# Reading a nanobody interface with a release factor methyltransferase

Our target was peptide chain release factor N(5)-glutamine methyltransferase from Burkholderiales, possibly one domain of it: MTLLKDLLADPGLPRLEARMLAEHVLGRSRAWLLAHDTDPVEPAHEAAWRQLAARRLAGEPMAYLLGGREFMGHWYALTPDVLIPRPDTELLVETALHWLQGRAAPRVLDLGTGSGAIAVSVALGCPQAEVTATDLSAAALAVAEGNAQRLGARGFEPRGALTDENDGLAALARIAGGAPGRL

The starting nanobody was: QVQLQESGGGLVQAGGSLRLSCAASGRTFNIFLIGWFRQAPGKEREFVATVLWDSTDAVYADFVKGRFTLSRDNAKNMVYLQMNSLKPEDTAVYYCGADVRTYSGRPPTIKEYWGQGTQVTVSS

Predicted structure:
Amino acid sequence: MTLLKDLLADPGLPRLEARMLAEHVLGRSRAWLLAHDTDPVEPAHEAAWRQLAARRLAGEPMAYLLGGREFMGHWYALTPDVLIPRPDTELLVETALHWLQGRAAPRVLDLGTGSGAIAVSVALGCPQAEVTATDLSAAALAVAEGNAQRLGARGFEPRGALTDENDGLAALARIAGGAPGRL
Amino acid sequence: QVQLQESGGGLVQAGGSLRLSCAASGRTFNIFLIGWFRQAPGKEREFVATVLWDSTDAVYADFVKGRFTLSRDNAKNMVYLQMNSLKPEDTAVYYCGADVRTYSGRPPTIKEYWGQGTQVTVSS
């Protein structure tokens, strides 16, 4: 019978990471874990924790194991279909928001949006902006759209890349004339 | 919202085999853990087999003793339980259950989803 404290003190992982995985697997706060550290762990939860721990030891980033990370004060869902937003990318968002101040209805394009971290953060910080986010990967756009919906980003528009004409950026930059305008 | 639908239950003689199926639909990208549980009359629901949604490595209850195998078809969002060498003690309603993680902060919010159950009856 494995107790919660046995996972938290597992010598294979740094204590912070062992705790973060346990919080994730059990859906409980740090305070709850400390108060219940002598509780037995259900076999399915122990197995999940050990599988995630093994993946961590093999080099998988914590953000993928946890299914997300904090960026610009918001939790963004992440899968391996998207890159993990780097902390220094927050400076880019802060700079963009500074440049957008005072503009009535700015239009912003985020090429290769991945998780949507930049586009969604801009839309949240500048609600008057019309933000279009593109990615070649349909899986990435699904992640970005989920983040936008969950965080309540208004003015966010995900768009797939078209490769049937002129391949690449030219297709992305072209909004069909005569066809319904798209943003 | 996740919907789970089981099928494949039935009546079988001891020593026989059955294959249970669970179709997952809806917002399945948030599933963290999925698997099979069972409840015999007058008993509490018990763990049978589970797997992480992004993994193929299943965990089994001790009473399974290699007789059951959990597998997945990720493209179809299907989870299967192959049950071999069935015993009368395996008679129960079998439920597909999923554990969903959603974040509005840390820790995640957990929500459990269950299918309607499928009856497995093993005659002696």

The site was largely helical, taking in target H24 to L26, loop residue G27, and a stretch from P43 to R55. Numbering runs sequentially along each chain, without an antibody scheme.

On the binder, F32 in CDR1 rested against target H24 and V25, and framework F47 against P43 and A44. CDR2 faced target A47, Q51, L52 and R55, while CDR3 followed the region from H24 to S29 and reached W75. All structures and binding outcomes here were computed, and none was measured.

## The three loops and target H45

Let's begin with D57N/Y103F/P107T, which was predicted to be neutral. In CDR2, N57 kept the backbone hydrogen bond to target Q51. In CDR3, residue 103 moved from target W75 to R150, T107 let go of target R28 and S29, and R101 lost its bond to H24. These shifts seemed tolerable, and the start remained the parent, the best design so far.

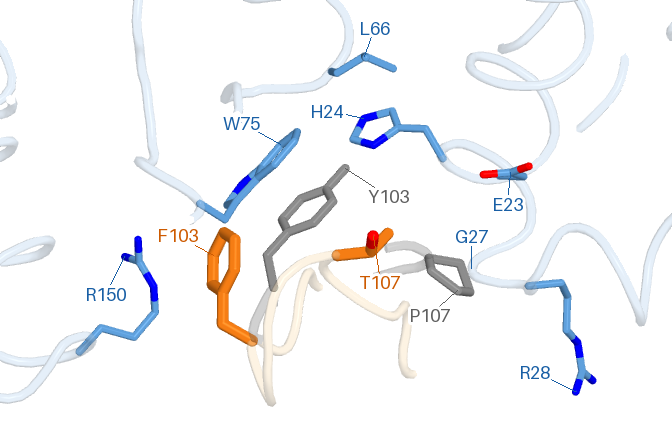
Y103F/P107T near target H24, R28, W75 and R150, with old side chains gray, new ones orange and target residues blue. Throughout, dashed lines are the polar contacts of just the one model drawn; some don't hold up in repeat predictions, and the text doesn't count them.

F32V/L52V scored far below the parent. Binder F32 had covered target H24 and V25, and binder L52 had met target Q51 and L52. The variant could not be placed reliably, perhaps because valines were too short to fill those patches.

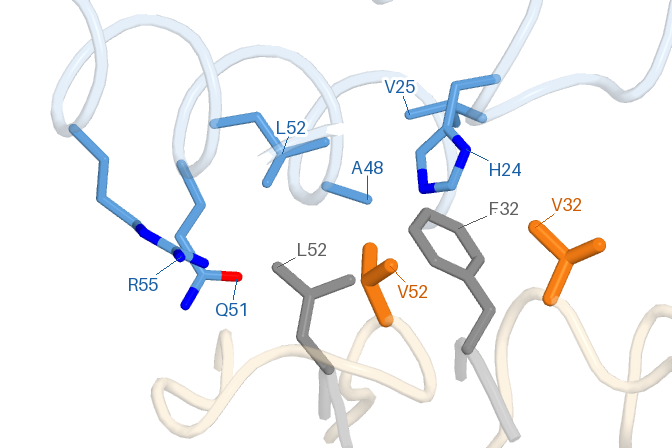
F32V/L52V beside target H24, V25, Q51 and L52.

With L52V/D54M/Y103L, predicted affinity decreased sharply. Besides shortening binder L52, it removed the CDR2 charge paired with target R55 and the ring lying on W75. No dependable complex emerged, and any of these losses could have mattered.

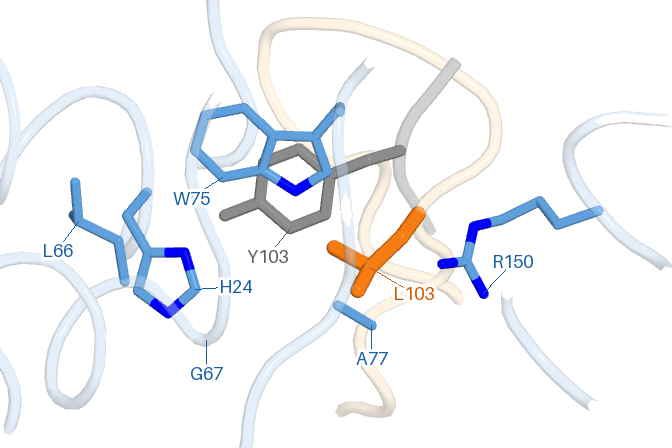
Y103L near target H24, W75 and R150.

F32T/L33W/P108L was computed to be strongly unfavorable. A small polar group replaced the ring on target H24 and V25. Meanwhile, bulk arrived where binder L33 had grazed target A44 and H45, and P108 had grazed G27. Lost packing or crowding was plausible, but the docking was uncertain.

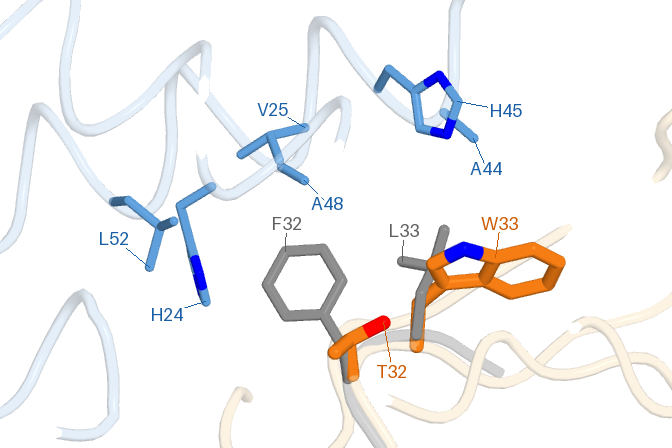
F32T/L33W overlaid on the parent's pose, near target H24, V25, A44 and H45.

T50S/D54S/D99E scored above the parent and replaced it. In CDR3, D99 had only brushed target H45, whereas glutamate, one carbon longer, lay against it and made a hydrogen bond. S54 exchanged the salt bridge with target R55 for a hydrogen bond, S50 stayed marginal at A44, and binder P108 gained contact with E23. Glutamate's reach was an attractive explanation, though it was never isolated.

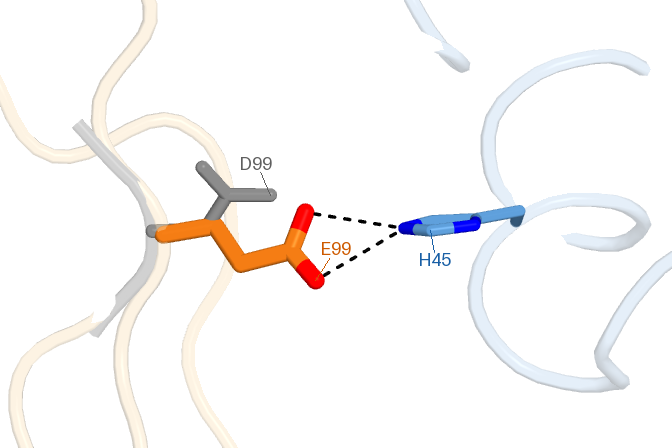
D99E beside target H45.

## Around target A48, Q51 and E23

On this new parent, F32Y/S54G/P108R was predicted to be highly deleterious. F32 had been nestled among target H24, V25, A48 and L52, mostly nonpolar surroundings that might resist a hydroxyl. Glycine also removed the side chain bonding to target R55, and arginine replaced a compact proline against E23, H24 and G27. No clear binding mode remained.

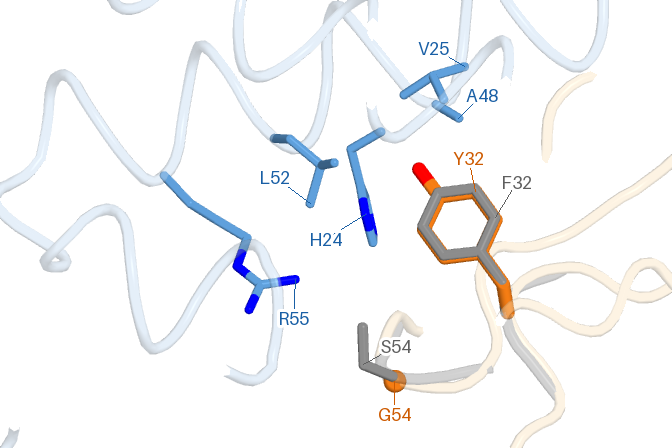
F32Y/S54G overlaid on the parent's pose, near target V25, A48, L52 and R55.

Predicted binding was greatly reduced by L52A/E99I/Y103D. Alanine cut back the side chain touching target A48, Q51 and L52, and isoleucine could not reproduce the bond to H45. Aspartate replaced a tyrosine that had bonded to target H24 and leaned on W75. With three patches altered and no trustworthy placement, the causes were inseparable.

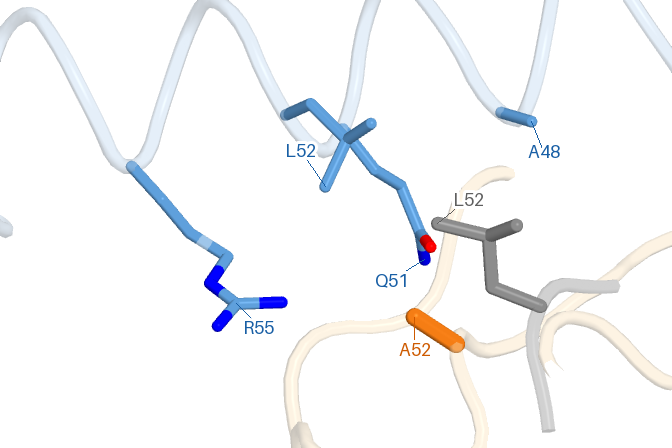
L52A facing target A48, Q51, L52 and R55.

L52Y/S55H/Y103F scored far below the parent. Tyrosine may have crowded target A48, Q51 and L52, and histidine added bulk where S55 had skimmed Q51. Phenylalanine lacked a hydroxyl to offer target H24. The variant found no convincing orientation.

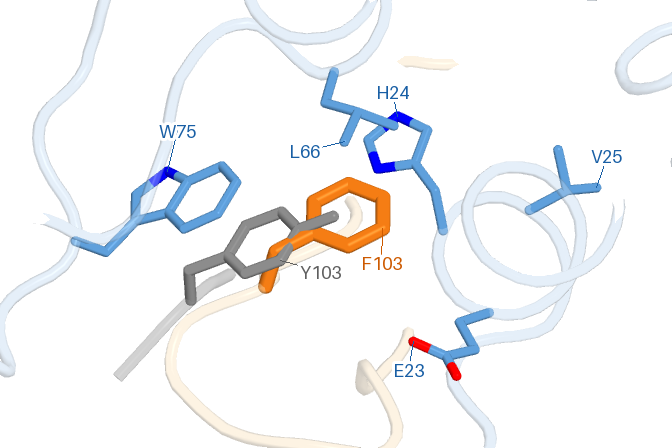
Y103F overlaid on the parent's pose, near target H24 and W75.

With N30S/R106P, predicted affinity increased, and both edits were carried forward. CDR1 position 30 made no lasting contact before or after. In CDR3, R106's salt bridge with target E23 gave way to proline against W75, while binder P107 lost contact with G27 and P108 with E23. Proline may have offered nonpolar packing and a stiffer loop, although N30S could have contributed indirectly.

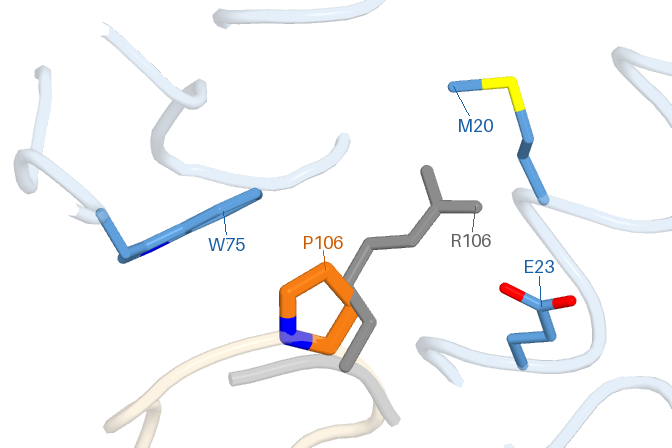
R106P near target M20, E23 and W75.

## The H24 patch and the R55 edge

Next, Y103V/P107H/I110S was computed to be very unfavorable. It removed the tyrosine at target H24 and W75, the proline at R28 and S29, and the isoleucine at L26 and G27. CDR3 plausibly lost too much complementary surface, and the complex was poorly defined.

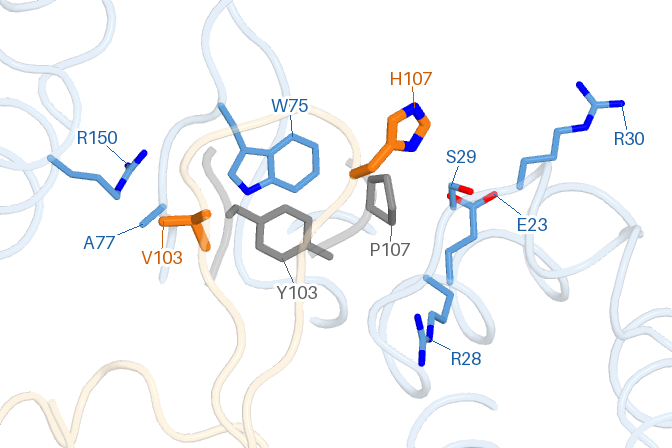
Y103V/P107H near target R28, S29 and W75.

S54G/S55N/Y103W scored far below the parent. Here we did have a structure to inspect. G54 lost the bond to target R55, and residue 55 switched its bond from Q51 to R55. W103 still lay on target H24 and W75 but no longer bonded to H24. The thinner hydrogen bonding may have outweighed binder P107's renewed contact with G27.

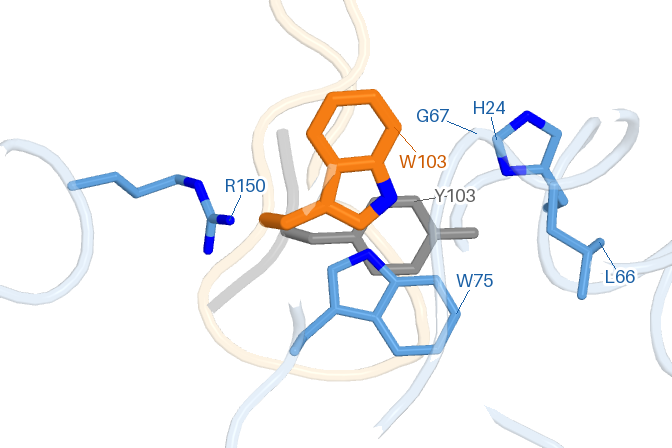
Y103W beside target H24, L66 and W75.

For F32L/R101L/Y103F, predicted binding was much reduced. All three positions had met target H24, with R101 bonding to the backbone of H24 and V25. A leucine side chain cannot donate such bonds, which offered one explanation, but no reliable structure was available to check it.

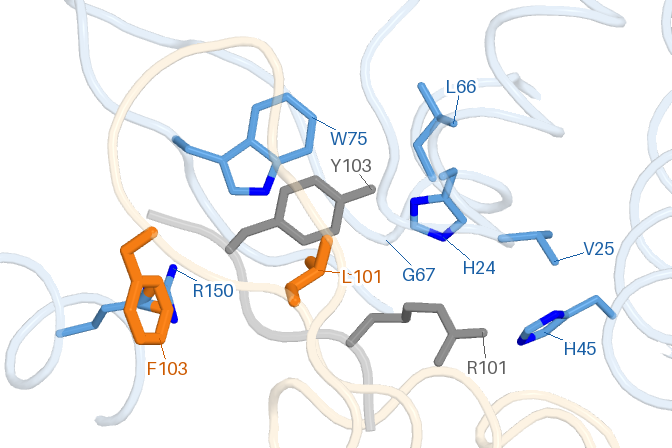
R101L/Y103F near target H24, V25 and W75.

S54D/Y103S/P108L was predicted to be strongly deleterious. D54 restored the salt bridge with target R55, and binder V59 gained contact with Q51. However, S103 left target H24 and W75, L108 kept H24 but lost G27, and R101 stopped resting on V25. The recovered charge pair apparently could not offset the CDR3 losses.

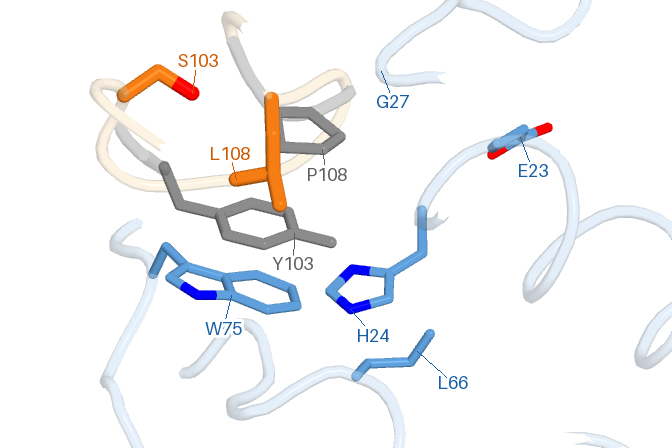
Y103S/P108L near target H24, G27 and W75.

Predicted affinity decreased steeply with L33Y/P108R. Binder L33 had sat at the fringe of target A44, H45 and A48, and P108 against H24 and G27. Larger residues may not have fitted, or losing proline may have loosened CDR3. The placement was too uncertain to tell.

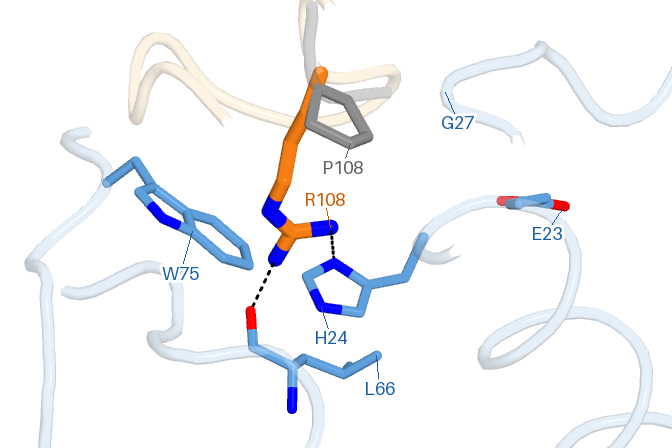
P108R near target E23, H24 and G27.

F32G/L33W/Y103S was computed to be highly unfavorable. It stripped two aromatic rings from around target H24 and put a large one near A44 and H45. That tryptophan seemingly did not compensate, and the variant had no settled position.

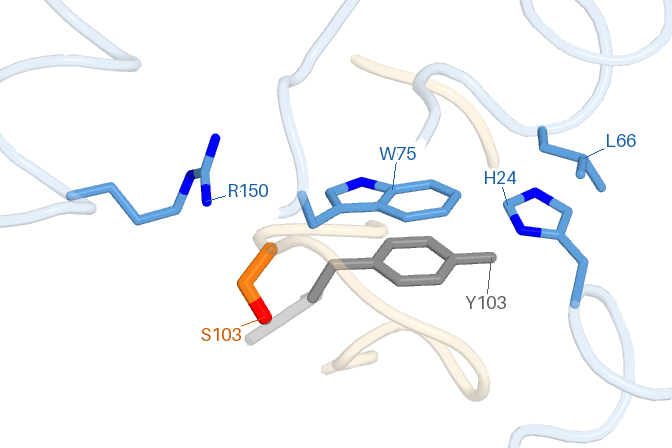
Y103S overlaid on the parent's pose, near target H24 and W75.

## The helix bearing target H45 and Q51

F29S/W53S/E112Y was predicted to be beneficial and became the parent. None of these positions, one in each CDR, had held a steady contact, and afterward only Y112 brushed target H45. Yet the binder shifted. Framework F37 reached target A44, F47 reached A47, and S55 gained a bond to R55. Binder F32 lost target A48 and L52, and binder L52 lost Q51. The edited residues' own contacts did not explain the gain.

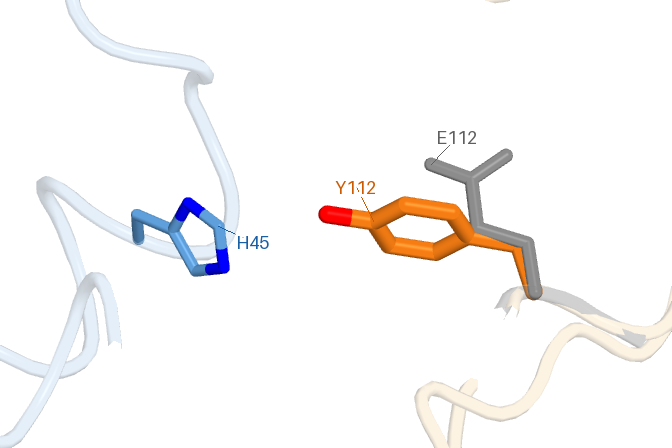
E112Y beside target H45, with the old binder overlaid on the new pose.

D57S/E99S scored far below that parent. Serine was probably too short to keep E99's bond to target H45. D57's bond to Q51 involved backbone and had survived asparagine, making position 99 the likelier cause, though the variant gave no firm structure to confirm it.

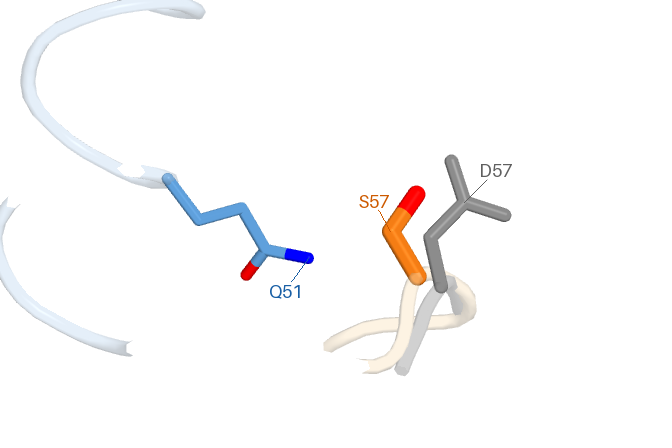
D57S overlaid on the parent's pose, beside target Q51.

## The whole interface

The best design carried F29S/N30S/T50S/W53S/D54S/D99E/R106P/E112Y and scored far above the start, with a confidently predicted interface. Its sequence was: QVQLQESGGGLVQAGGSLRLSCAASGRTSSIFLIGWFRQAPGKEREFVASVLSSSTDAVYADFVKGRFTLSRDNAKNMVYLQMNSLKPEDTAVYYCGAEVRTYSGPPPTIKYYWGQGTQVTVSS

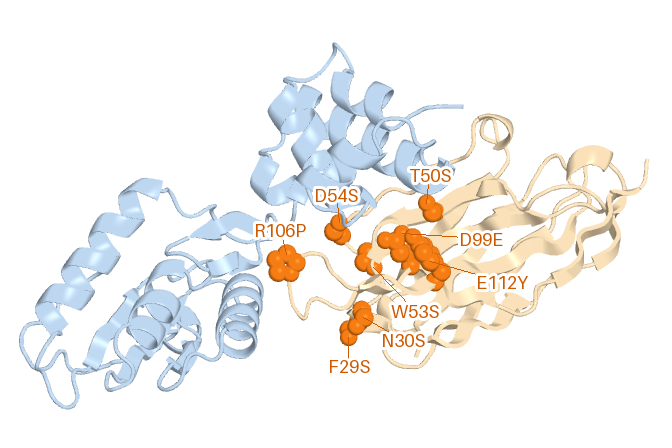
The final complex, with the target pale blue, the binder pale orange and side chains differing from the start as orange spheres.

So what did this target want? The predictions favored a nonpolar core, with binder F32 on target H24 and V25, and binder L52 on target A48 and L52. Hydrophobic F37, F47 and V59 lined the target helix from P43 to Q51, while P108 and I110 covered G27.

Around that core, they favored hydrogen bonds of suitable reach: a long acidic E99 to target H45, a small polar S55 to Q51 and R55, R101 to the backbone of H24 and V25, and D57's backbone bond to Q51. Neither salt bridge, to target R55 or E23, appeared essential. Tyrosine stayed at binder position 103, although it was not among the main final contacts and phenylalanine was once tolerated.

The predictions argued against replacing binder F32, resizing binder L52, enlarging L33 or P108, and removing the bonding groups of E99 or R101. Those edits always came with others, so each warning remained an inference from combinations.